# Interface mutations in an antibody Fv directed at HPr

The starting design was an antibody Fv of 223 residues, modelled against a largely helical surface of an HPr family phosphocarrier protein from Bacillaceae. All structures and changes in binding described here were predicted by computation, and none was measured. Residues are numbered sequentially along each chain, not by an antibody convention.

Target sequence: MVKQTILLQGDYHHLKRISEIVREASKFQSEMTLYTSVFNKTINLKSILRLLSLPLQKGAEVTVVAMGTDEQEAITAVVNKL

Starting design: VH: QVQLQESGPGLVKPSETLSLTCTVSGFSPGPQLWHWVRQAPGKGLEWLGVIDSDGYTSYNTPFTSRLTISVDTSKNQFSLKLSSVTAADTAVYYCARLTLTLRVHWGQGTLVTVSS VL: EIVLTQSPDFQSVTPKEKVTITCRASQSVDDELHWYQQKPDQSPKLLIKHATELESGIPSRFSGSGSGTDFTLTINSLEAEDAATYYCQQWYNSRLTFGQGTKLEIK

Heavy-chain Leu33 in CDR-H1 and Val50, Asp52 and Tyr56 in CDR-H2 gathered around target Leu49, with Tyr56 also reaching target Arg50. Heavy-chain Leu100 in CDR-H3 lay against target Leu15, Ser19 and Ile48. In CDR-L3, light-chain Trp91 rested on target Leu15, while light-chain Tyr92 packed against and hydrogen-bonded to target His14 and shared a backbone hydrogen bond with Leu15.

## 1. Heavy-chain S58D and light-chain Y92D

The mutant combining heavy-chain S58D and light-chain Y92D was classified, by prediction, as affinity-enhancing relative to the start. Position 58, in CDR-H2, had no stable target contact as either serine or aspartate, and Asp92 kept none of the tyrosine's contacts with target His14 and Leu15. Elsewhere, heavy-chain Asp52 gained a hydrogen bond to target Ser47, and heavy-chain Leu100 reached target Val22 and Arg23. The benefit may therefore have been indirect, and this variant alone could not assign it to either mutation. Both were carried forward in the running best.

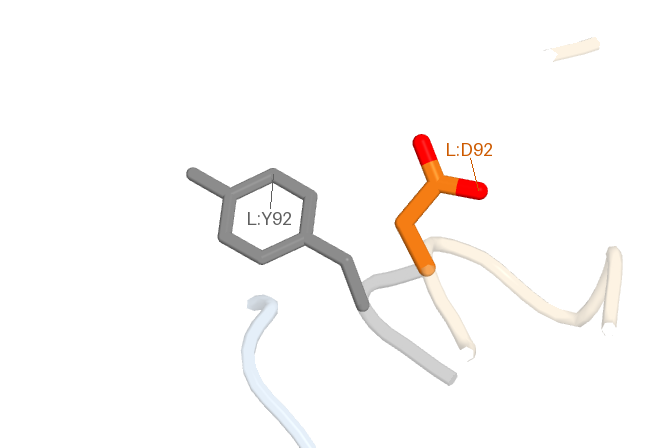
Light-chain Y92D is shown with the previous binder overlaid on the new pose, the old side chain gray and the new one orange; target residues, blue in close-ups, are too distant to appear here. These views use one predicted model apiece and draw its polar contacts as dashes; the text counts only contacts that most of the models share.

## 2. Heavy-chain L98S and L102I

Introducing heavy-chain L98S and L102I into CDR-H3 decreased the predicted affinity for the target. Leu98 had grazed target Leu15, whereas serine made no lasting contact. Leu102 had covered target Leu15, Lys16 and Ser19, but isoleucine only brushed Leu15. Light-chain Asp92 gained a backbone hydrogen bond with Leu15, which apparently did not offset the thinner hydrophobic cover on this helix. The two effects could not be separated, and neither mutation was kept.

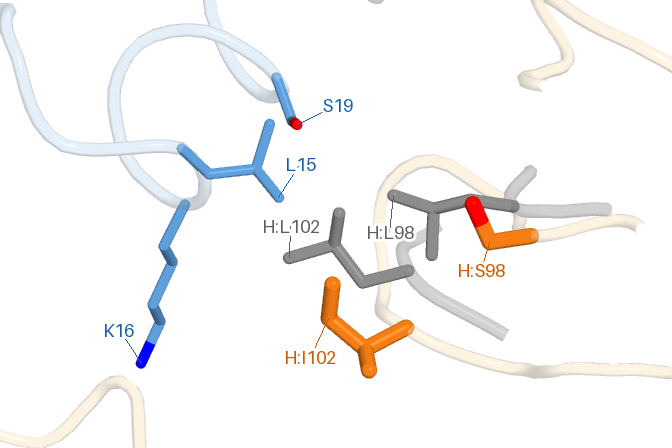
Heavy-chain L98S and L102I are shown with target Leu15, Lys16 and Ser19.

## 3. Heavy-chain D54Q

What heavy-chain D54Q produced was tighter predicted binding. Asp54, in CDR-H2, had scarcely reached target Asn44. Glutamine hydrogen-bonded to that residue and lay against target Lys46 and Ser47, and heavy-chain Asp52 and Tyr56 also closed in on Ser47. Glutamine is one methylene longer, and its amide can both donate and accept hydrogen bonds, which probably let it span this strand and loop. The variant became the running best.

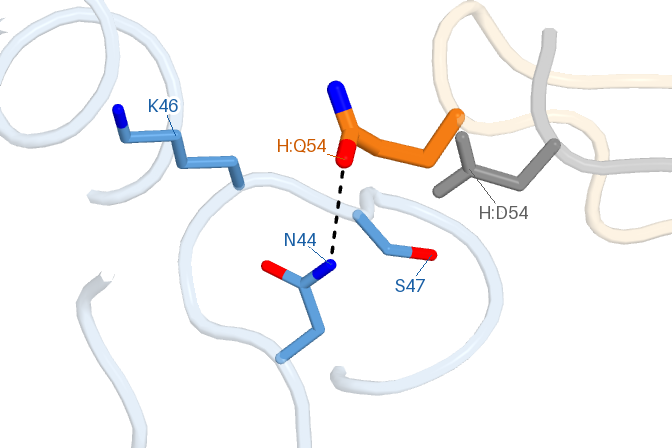
Heavy-chain D54Q is shown with target Asn44, Lys46 and Ser47.

## 4. Heavy-chain L33V

The computed outcome of heavy-chain L33V for target engagement was essentially no change. Valine preserved the CDR-H1 contacts with target Ile48 and Leu49, suggesting that a smaller aliphatic group could serve this hydrophobic patch. In heavy-chain CDR-H3, Thr101 gained contact with target Lys16, while Leu100 left target Ser19 and Arg23 and Leu102 left target Leu15. The running best retained Leu33.

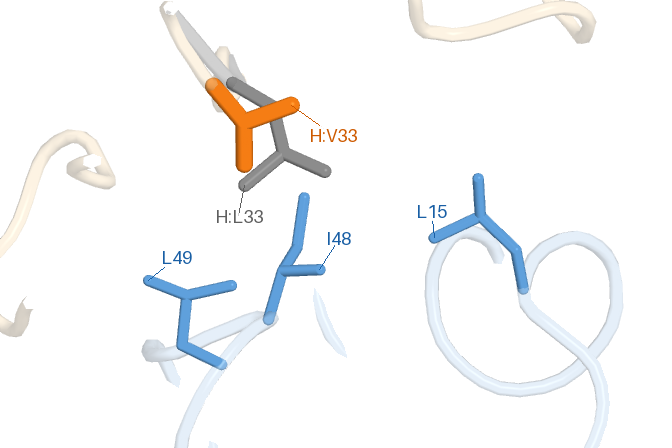
Heavy-chain L33V is shown with target Leu15, Ile48 and Leu49.

## 5. Heavy-chain D52P

For the heavy-chain D52P variant, predicted affinity fell sharply relative to the running best. Asp52, in CDR-H2, had contacted target Ser47 and Leu49 and hydrogen-bonded to Ser47 and to the backbone of Ile48 and Leu49. A carboxylate is well suited to the exposed backbone amides at the start of a helix. The proline side chain cannot accept such bonds and also constrains its own loop. Either could explain the loss, but the variant could not be placed reliably on the target, so its contacts remained uncertain. It was discarded.

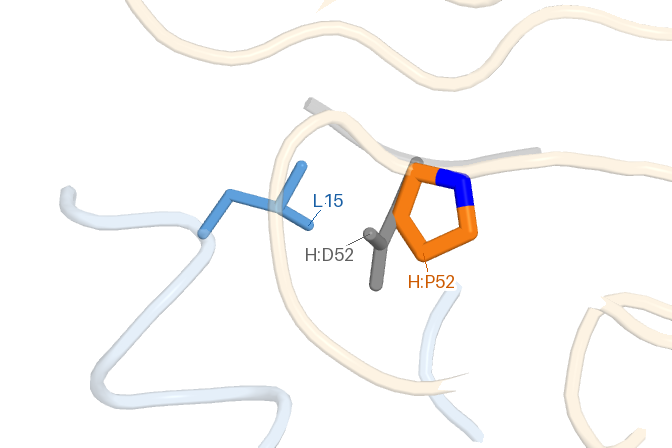
Heavy-chain D52P is shown with target Leu15, with the previous binder overlaid on the new pose.

## 6. Heavy-chain T101E

The heavy-chain T101E mutant was classified as about affinity-neutral in the prediction. Thr101, in CDR-H3, had only skimmed target Arg23, and glutamate formed a salt bridge with it. Such a pair may yield little net benefit, because both charges give up favorable interactions with water and two flexible side chains lose freedom. The mutation was not adopted.

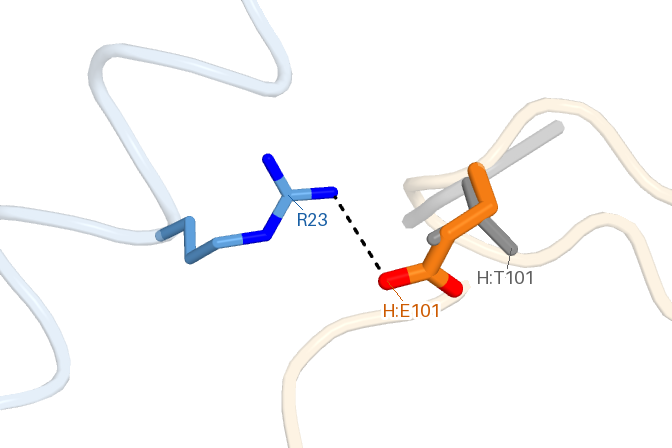
Heavy-chain T101E is shown with target Arg23.

## 7. Heavy-chain L100V and light-chain W91P

Introducing heavy-chain L100V and light-chain W91P left the modelled affinity roughly unchanged. Leu100 had lain against target Ser19 and Arg23, with its backbone hydrogen-bonded to Arg23, whereas valine met target Lys16 instead. Proline gave up the tryptophan's contact with target Leu15. Heavy-chain Pro31 exchanged target Ser26 for Ser19 and Ile48, and heavy-chain Tyr56 reached target Asn44. These gains may have balanced the losses, although neither mutation was shown to be neutral alone. The running best stood.

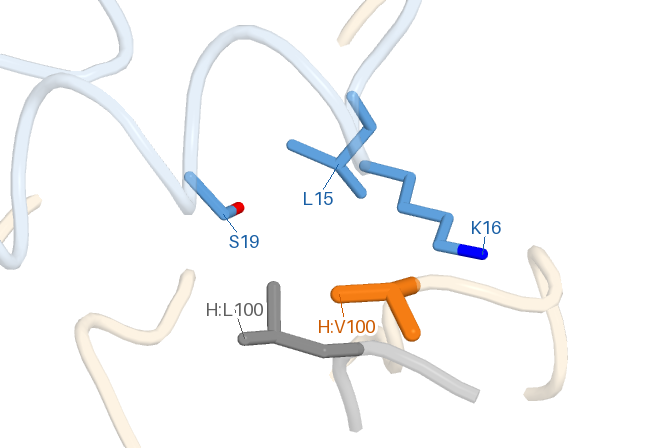
Heavy-chain L100V is shown with target Leu15, Lys16 and Ser19, with the previous binder overlaid on the new pose.

## 8. Heavy-chain L100T

Heavy-chain L100T produced tighter computed binding to the target. Threonine kept the leucine's contacts with target Ser19 and Arg23, including the backbone hydrogen bond. The gains lay elsewhere: heavy-chain Thr101 settled against Arg23, and light-chain Asp92 gained packing with target His14 and a backbone hydrogen bond with target Leu15. A compact, hydroxyl-bearing side chain may have suited this polar stretch of helix and let the neighboring loops seat more closely. The mutation joined the running best.

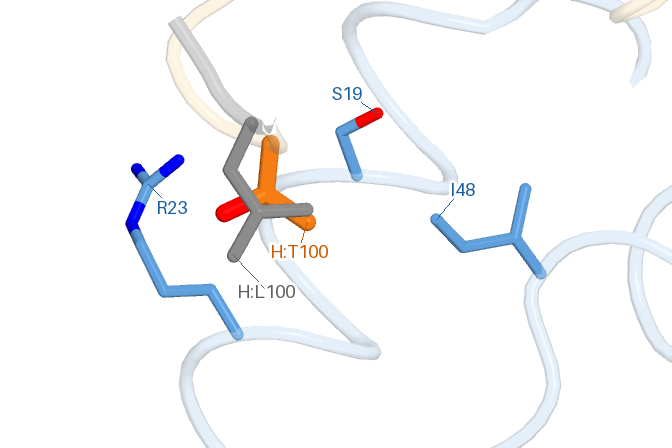
Heavy-chain L100T is shown with target Ser19, Arg23 and Ile48.

## 9. Heavy-chain L33Y

The predicted outcome of heavy-chain L33Y for target engagement was a large loss. The pose shifted, and instead of covering target Ile48 and Leu49, tyrosine met target Leu15 and Leu52 and hydrogen-bonded to the backbone of target His13. Heavy-chain Thr101 left target Arg23, light-chain Asp31 lost a salt bridge with target Lys16, and light-chain Asp92 lost a hydrogen bond to target His14. The ring was probably too bulky for a site that accepted leucine or valine. The variant was set aside.

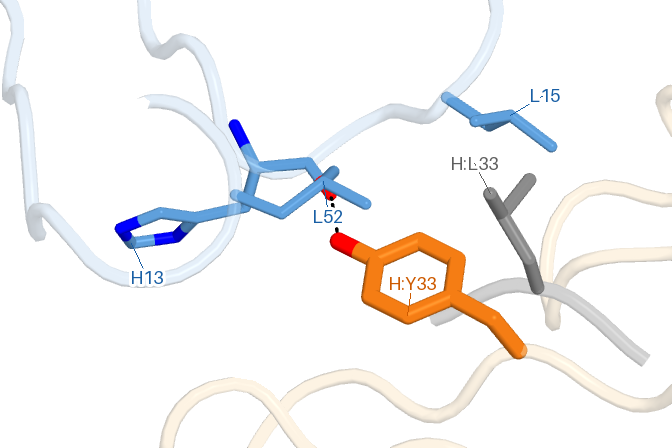
Heavy-chain L33Y is shown with target His13, Leu15 and Leu52, with the previous binder overlaid on the new pose.

## 10. Heavy-chain L33D

For the heavy-chain L33D variant, expected affinity fell far below that of the running best. In a shifted pose, aspartate contacted target Ser47 and Ile48 and hydrogen-bonded to Ser47 and the backbone of Ile48 and Leu49. Heavy-chain Asp52 lost its own bond to the Leu49 backbone, and heavy-chain Gln54 lost its bond to target Asn44. New contacts from heavy-chain Gln32 and Leu102 and light-chain Ser94 did not compensate. The added carboxylate plausibly competed with Asp52 for the same site while removing a hydrophobic partner of Leu49. Leu33 was retained.

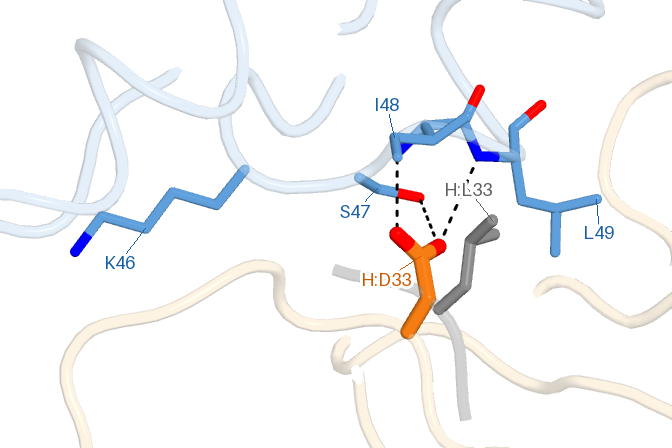
Heavy-chain L33D is shown with target Lys46, Ser47, Ile48 and Leu49, with the previous binder overlaid on the new pose.

## 11. Light-chain D92Y

The light-chain D92Y mutant, which restored the starting residue, was classified as affinity-reducing in the model. In the running best, Asp92 lay against target His14 and hydrogen-bonded both to it and to the backbone of target Leu15. Tyrosine contacted only target His13. Light-chain Asp30 gained a hydrogen bond to His14, but the salt bridge to target Lys16 disappeared, as did the contacts of heavy-chain Thr100 with target Ser19 and heavy-chain Thr101 with target Arg23. In this background, the small acidic residue appeared to fit the start of the helix better, and it was kept.

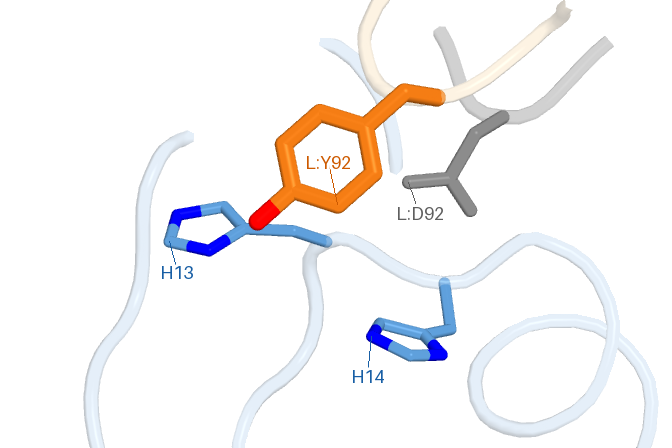
Light-chain D92Y is shown with target His13 and His14, with the previous binder overlaid on the new pose.

## 12. Light-chain W91I

Introducing light-chain W91I decreased the computed affinity. Tryptophan had rested on target Leu15, which isoleucine hardly reached. Heavy-chain Pro31 also lost target Ser26, and heavy-chain Thr100 lost its packing and hydrogen bond with target Arg23. The broad indole may have helped to steady this pose. It was not indispensable in every setting, since proline had been tolerated alongside heavy-chain L100V in variant 7. Trp91 stayed in the running best.

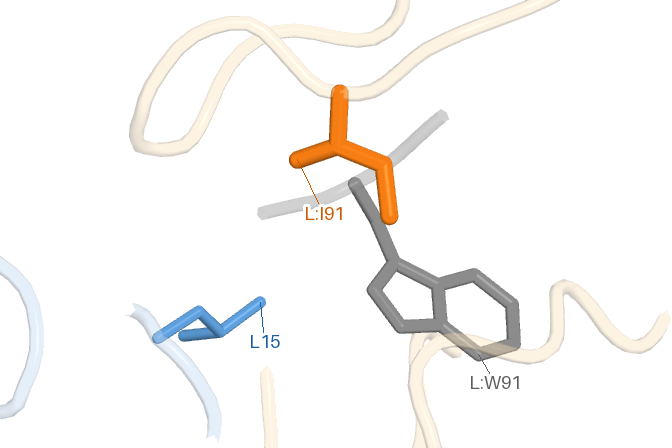
Light-chain W91I is shown with target Leu15.

## 13. Light-chain S94D

What light-chain S94D produced was much weaker predicted binding. Ser94, in CDR-L3, had lightly touched target Leu49 and Leu52, whereas aspartate found no consistent partner. Heavy-chain Thr101 parted from target Arg23, and the light chain lost the Asp31 salt bridge to target Lys16 and the Asp92 hydrogen bond to target His14. A charge beside two leucines would be costly to shield from water, which may have unsettled the wider interface. The mutation was rejected.

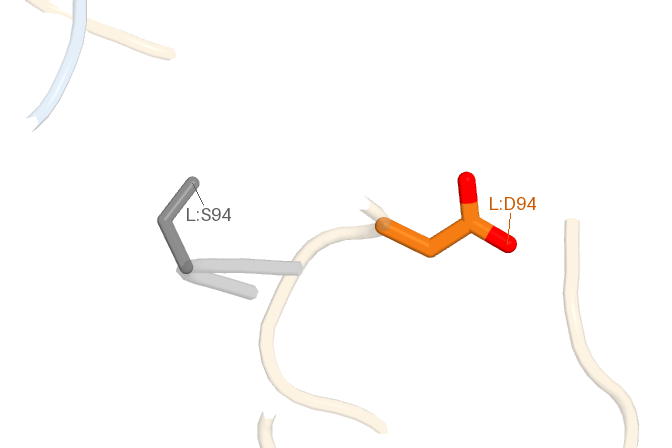
Light-chain S94D is shown with the previous binder overlaid on the new pose and no target residue near enough to draw.

## 14. Light-chain D30N

The modelled outcome of light-chain D30N for target engagement was a severe loss. Asp30, in CDR-L1, had lain against target His14, but asparagine made only a glancing contact with target Asn44. Light-chain Asp92 lost its packing with His14, light-chain Asp31 its salt bridge with target Lys16, and heavy-chain Thr101 its contact with target Arg23. Because asparagine nearly matches aspartate in size, the result suggested a role for negative charge near His14 and Lys16. The running best was unchanged.

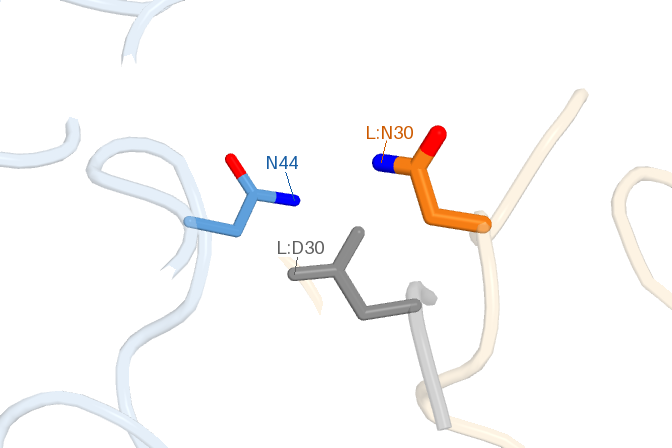
Light-chain D30N is shown with target Asn44, with the previous binder overlaid on the new pose.

## 15. Light-chain D30S

For the light-chain D30S variant, computed affinity dropped steeply relative to the running best. Serine neither held target His14 nor found another stable contact. The links from light-chain Asp31 to target Lys16 and from heavy-chain Thr101 to target Arg23 were again lost. A short, neutral hydroxyl apparently could not stand in for the carboxylate, and the mutation was not kept.

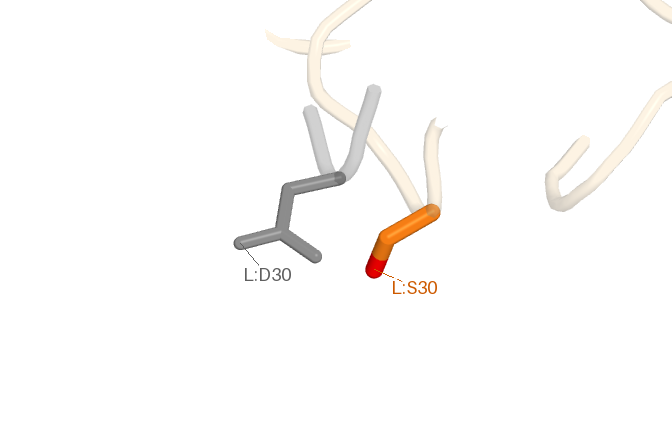
Light-chain D30S is shown with the previous binder overlaid on the new pose and no target residue within drawing range.

## 16. Light-chain D30Q

The light-chain D30Q mutant was classified as strongly affinity-reducing by prediction. The Fv adopted a different pose, in which glutamine hydrogen-bonded to target Asn44 instead of contacting target His14. Thus the same exchange that had helped at heavy-chain position 54 was harmful here. All three replacements of Asp30 were polar but uncharged and fared poorly regardless of length, consistent with a need for the charge. Asp30 was retained.

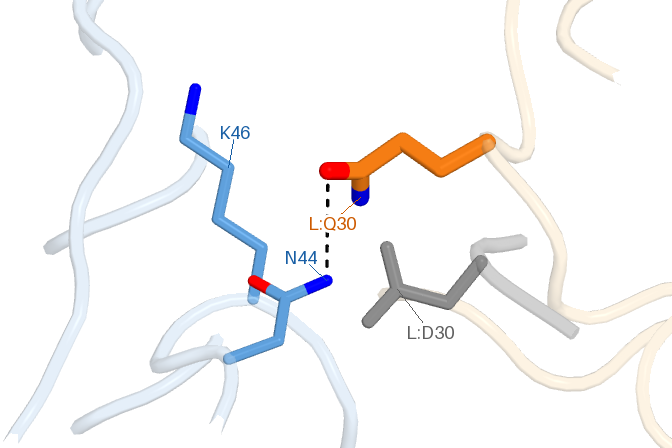
Light-chain D30Q is shown with target Asn44 and Lys46, with the previous binder overlaid on the new pose.

## The final design

The best design overall was variant 8, carrying heavy-chain D54Q, S58D and L100T with light-chain Y92D. Its predicted binding was far better than that of the start, and its interface was modelled with confidence.

Final design: VH: QVQLQESGPGLVKPSETLSLTCTVSGFSPGPQLWHWVRQAPGKGLEWLGVIDSQGYTDYNTPFTSRLTISVDTSKNQFSLKLSSVTAADTAVYYCARLTTTLRVHWGQGTLVTVSS VL: EIVLTQSPDFQSVTPKEKVTITCRASQSVDDELHWYQQKPDQSPKLLIKHATELESGIPSRFSGSGSGTDFTLTINSLEAEDAATYYCQQWDNSRLTFGQGTKLEIK

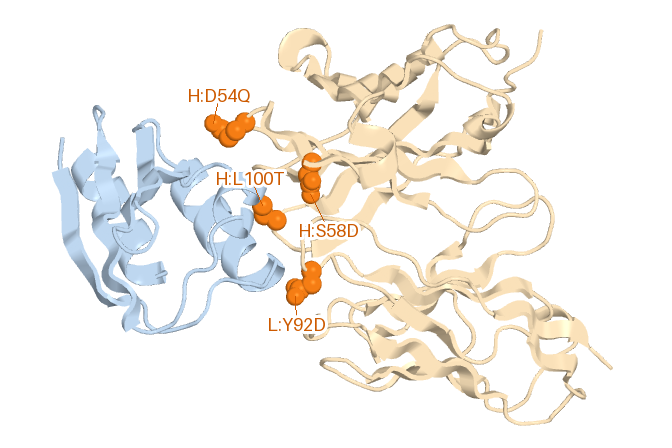
The whole final complex is shown with the target in pale blue, the binder in pale orange and the side chains that differ from the start as orange spheres.

## What the predictions favored

Around target Ile48 and Leu49, the predictions favored a modest aliphatic residue, leucine or valine, at heavy-chain position 33, accompanied by heavy-chain Val50 and Tyr56, which were not varied. They also favored polar partners beside this patch: heavy-chain Asp52 for target Ser47 and the adjoining backbone, and the long amide of heavy-chain Gln54 for target Asn44. Heavy-chain Asp58 had no demonstrated role of its own.

Along the target helix from Leu15 to Ser26, the preferred arrangement placed heavy-chain Thr100 against target Ser19 and Arg23, with hydrophobic cover for target Leu15 from heavy-chain Leu102 and light-chain Trp91. Near target His14 and Lys16, it presented an acidic light-chain surface formed by Asp30, Asp31 and Asp92.

The predictions disfavored tyrosine or aspartate at heavy-chain position 33, proline at heavy-chain position 52, isoleucine at light-chain position 91, and removal of the carboxylate at light-chain position 30 or 92. Negative charge was useful only in particular places: an added salt bridge to target Arg23 brought no clear predicted gain, and an aspartate at light-chain position 94, beside the target's leucines, brought a large predicted loss.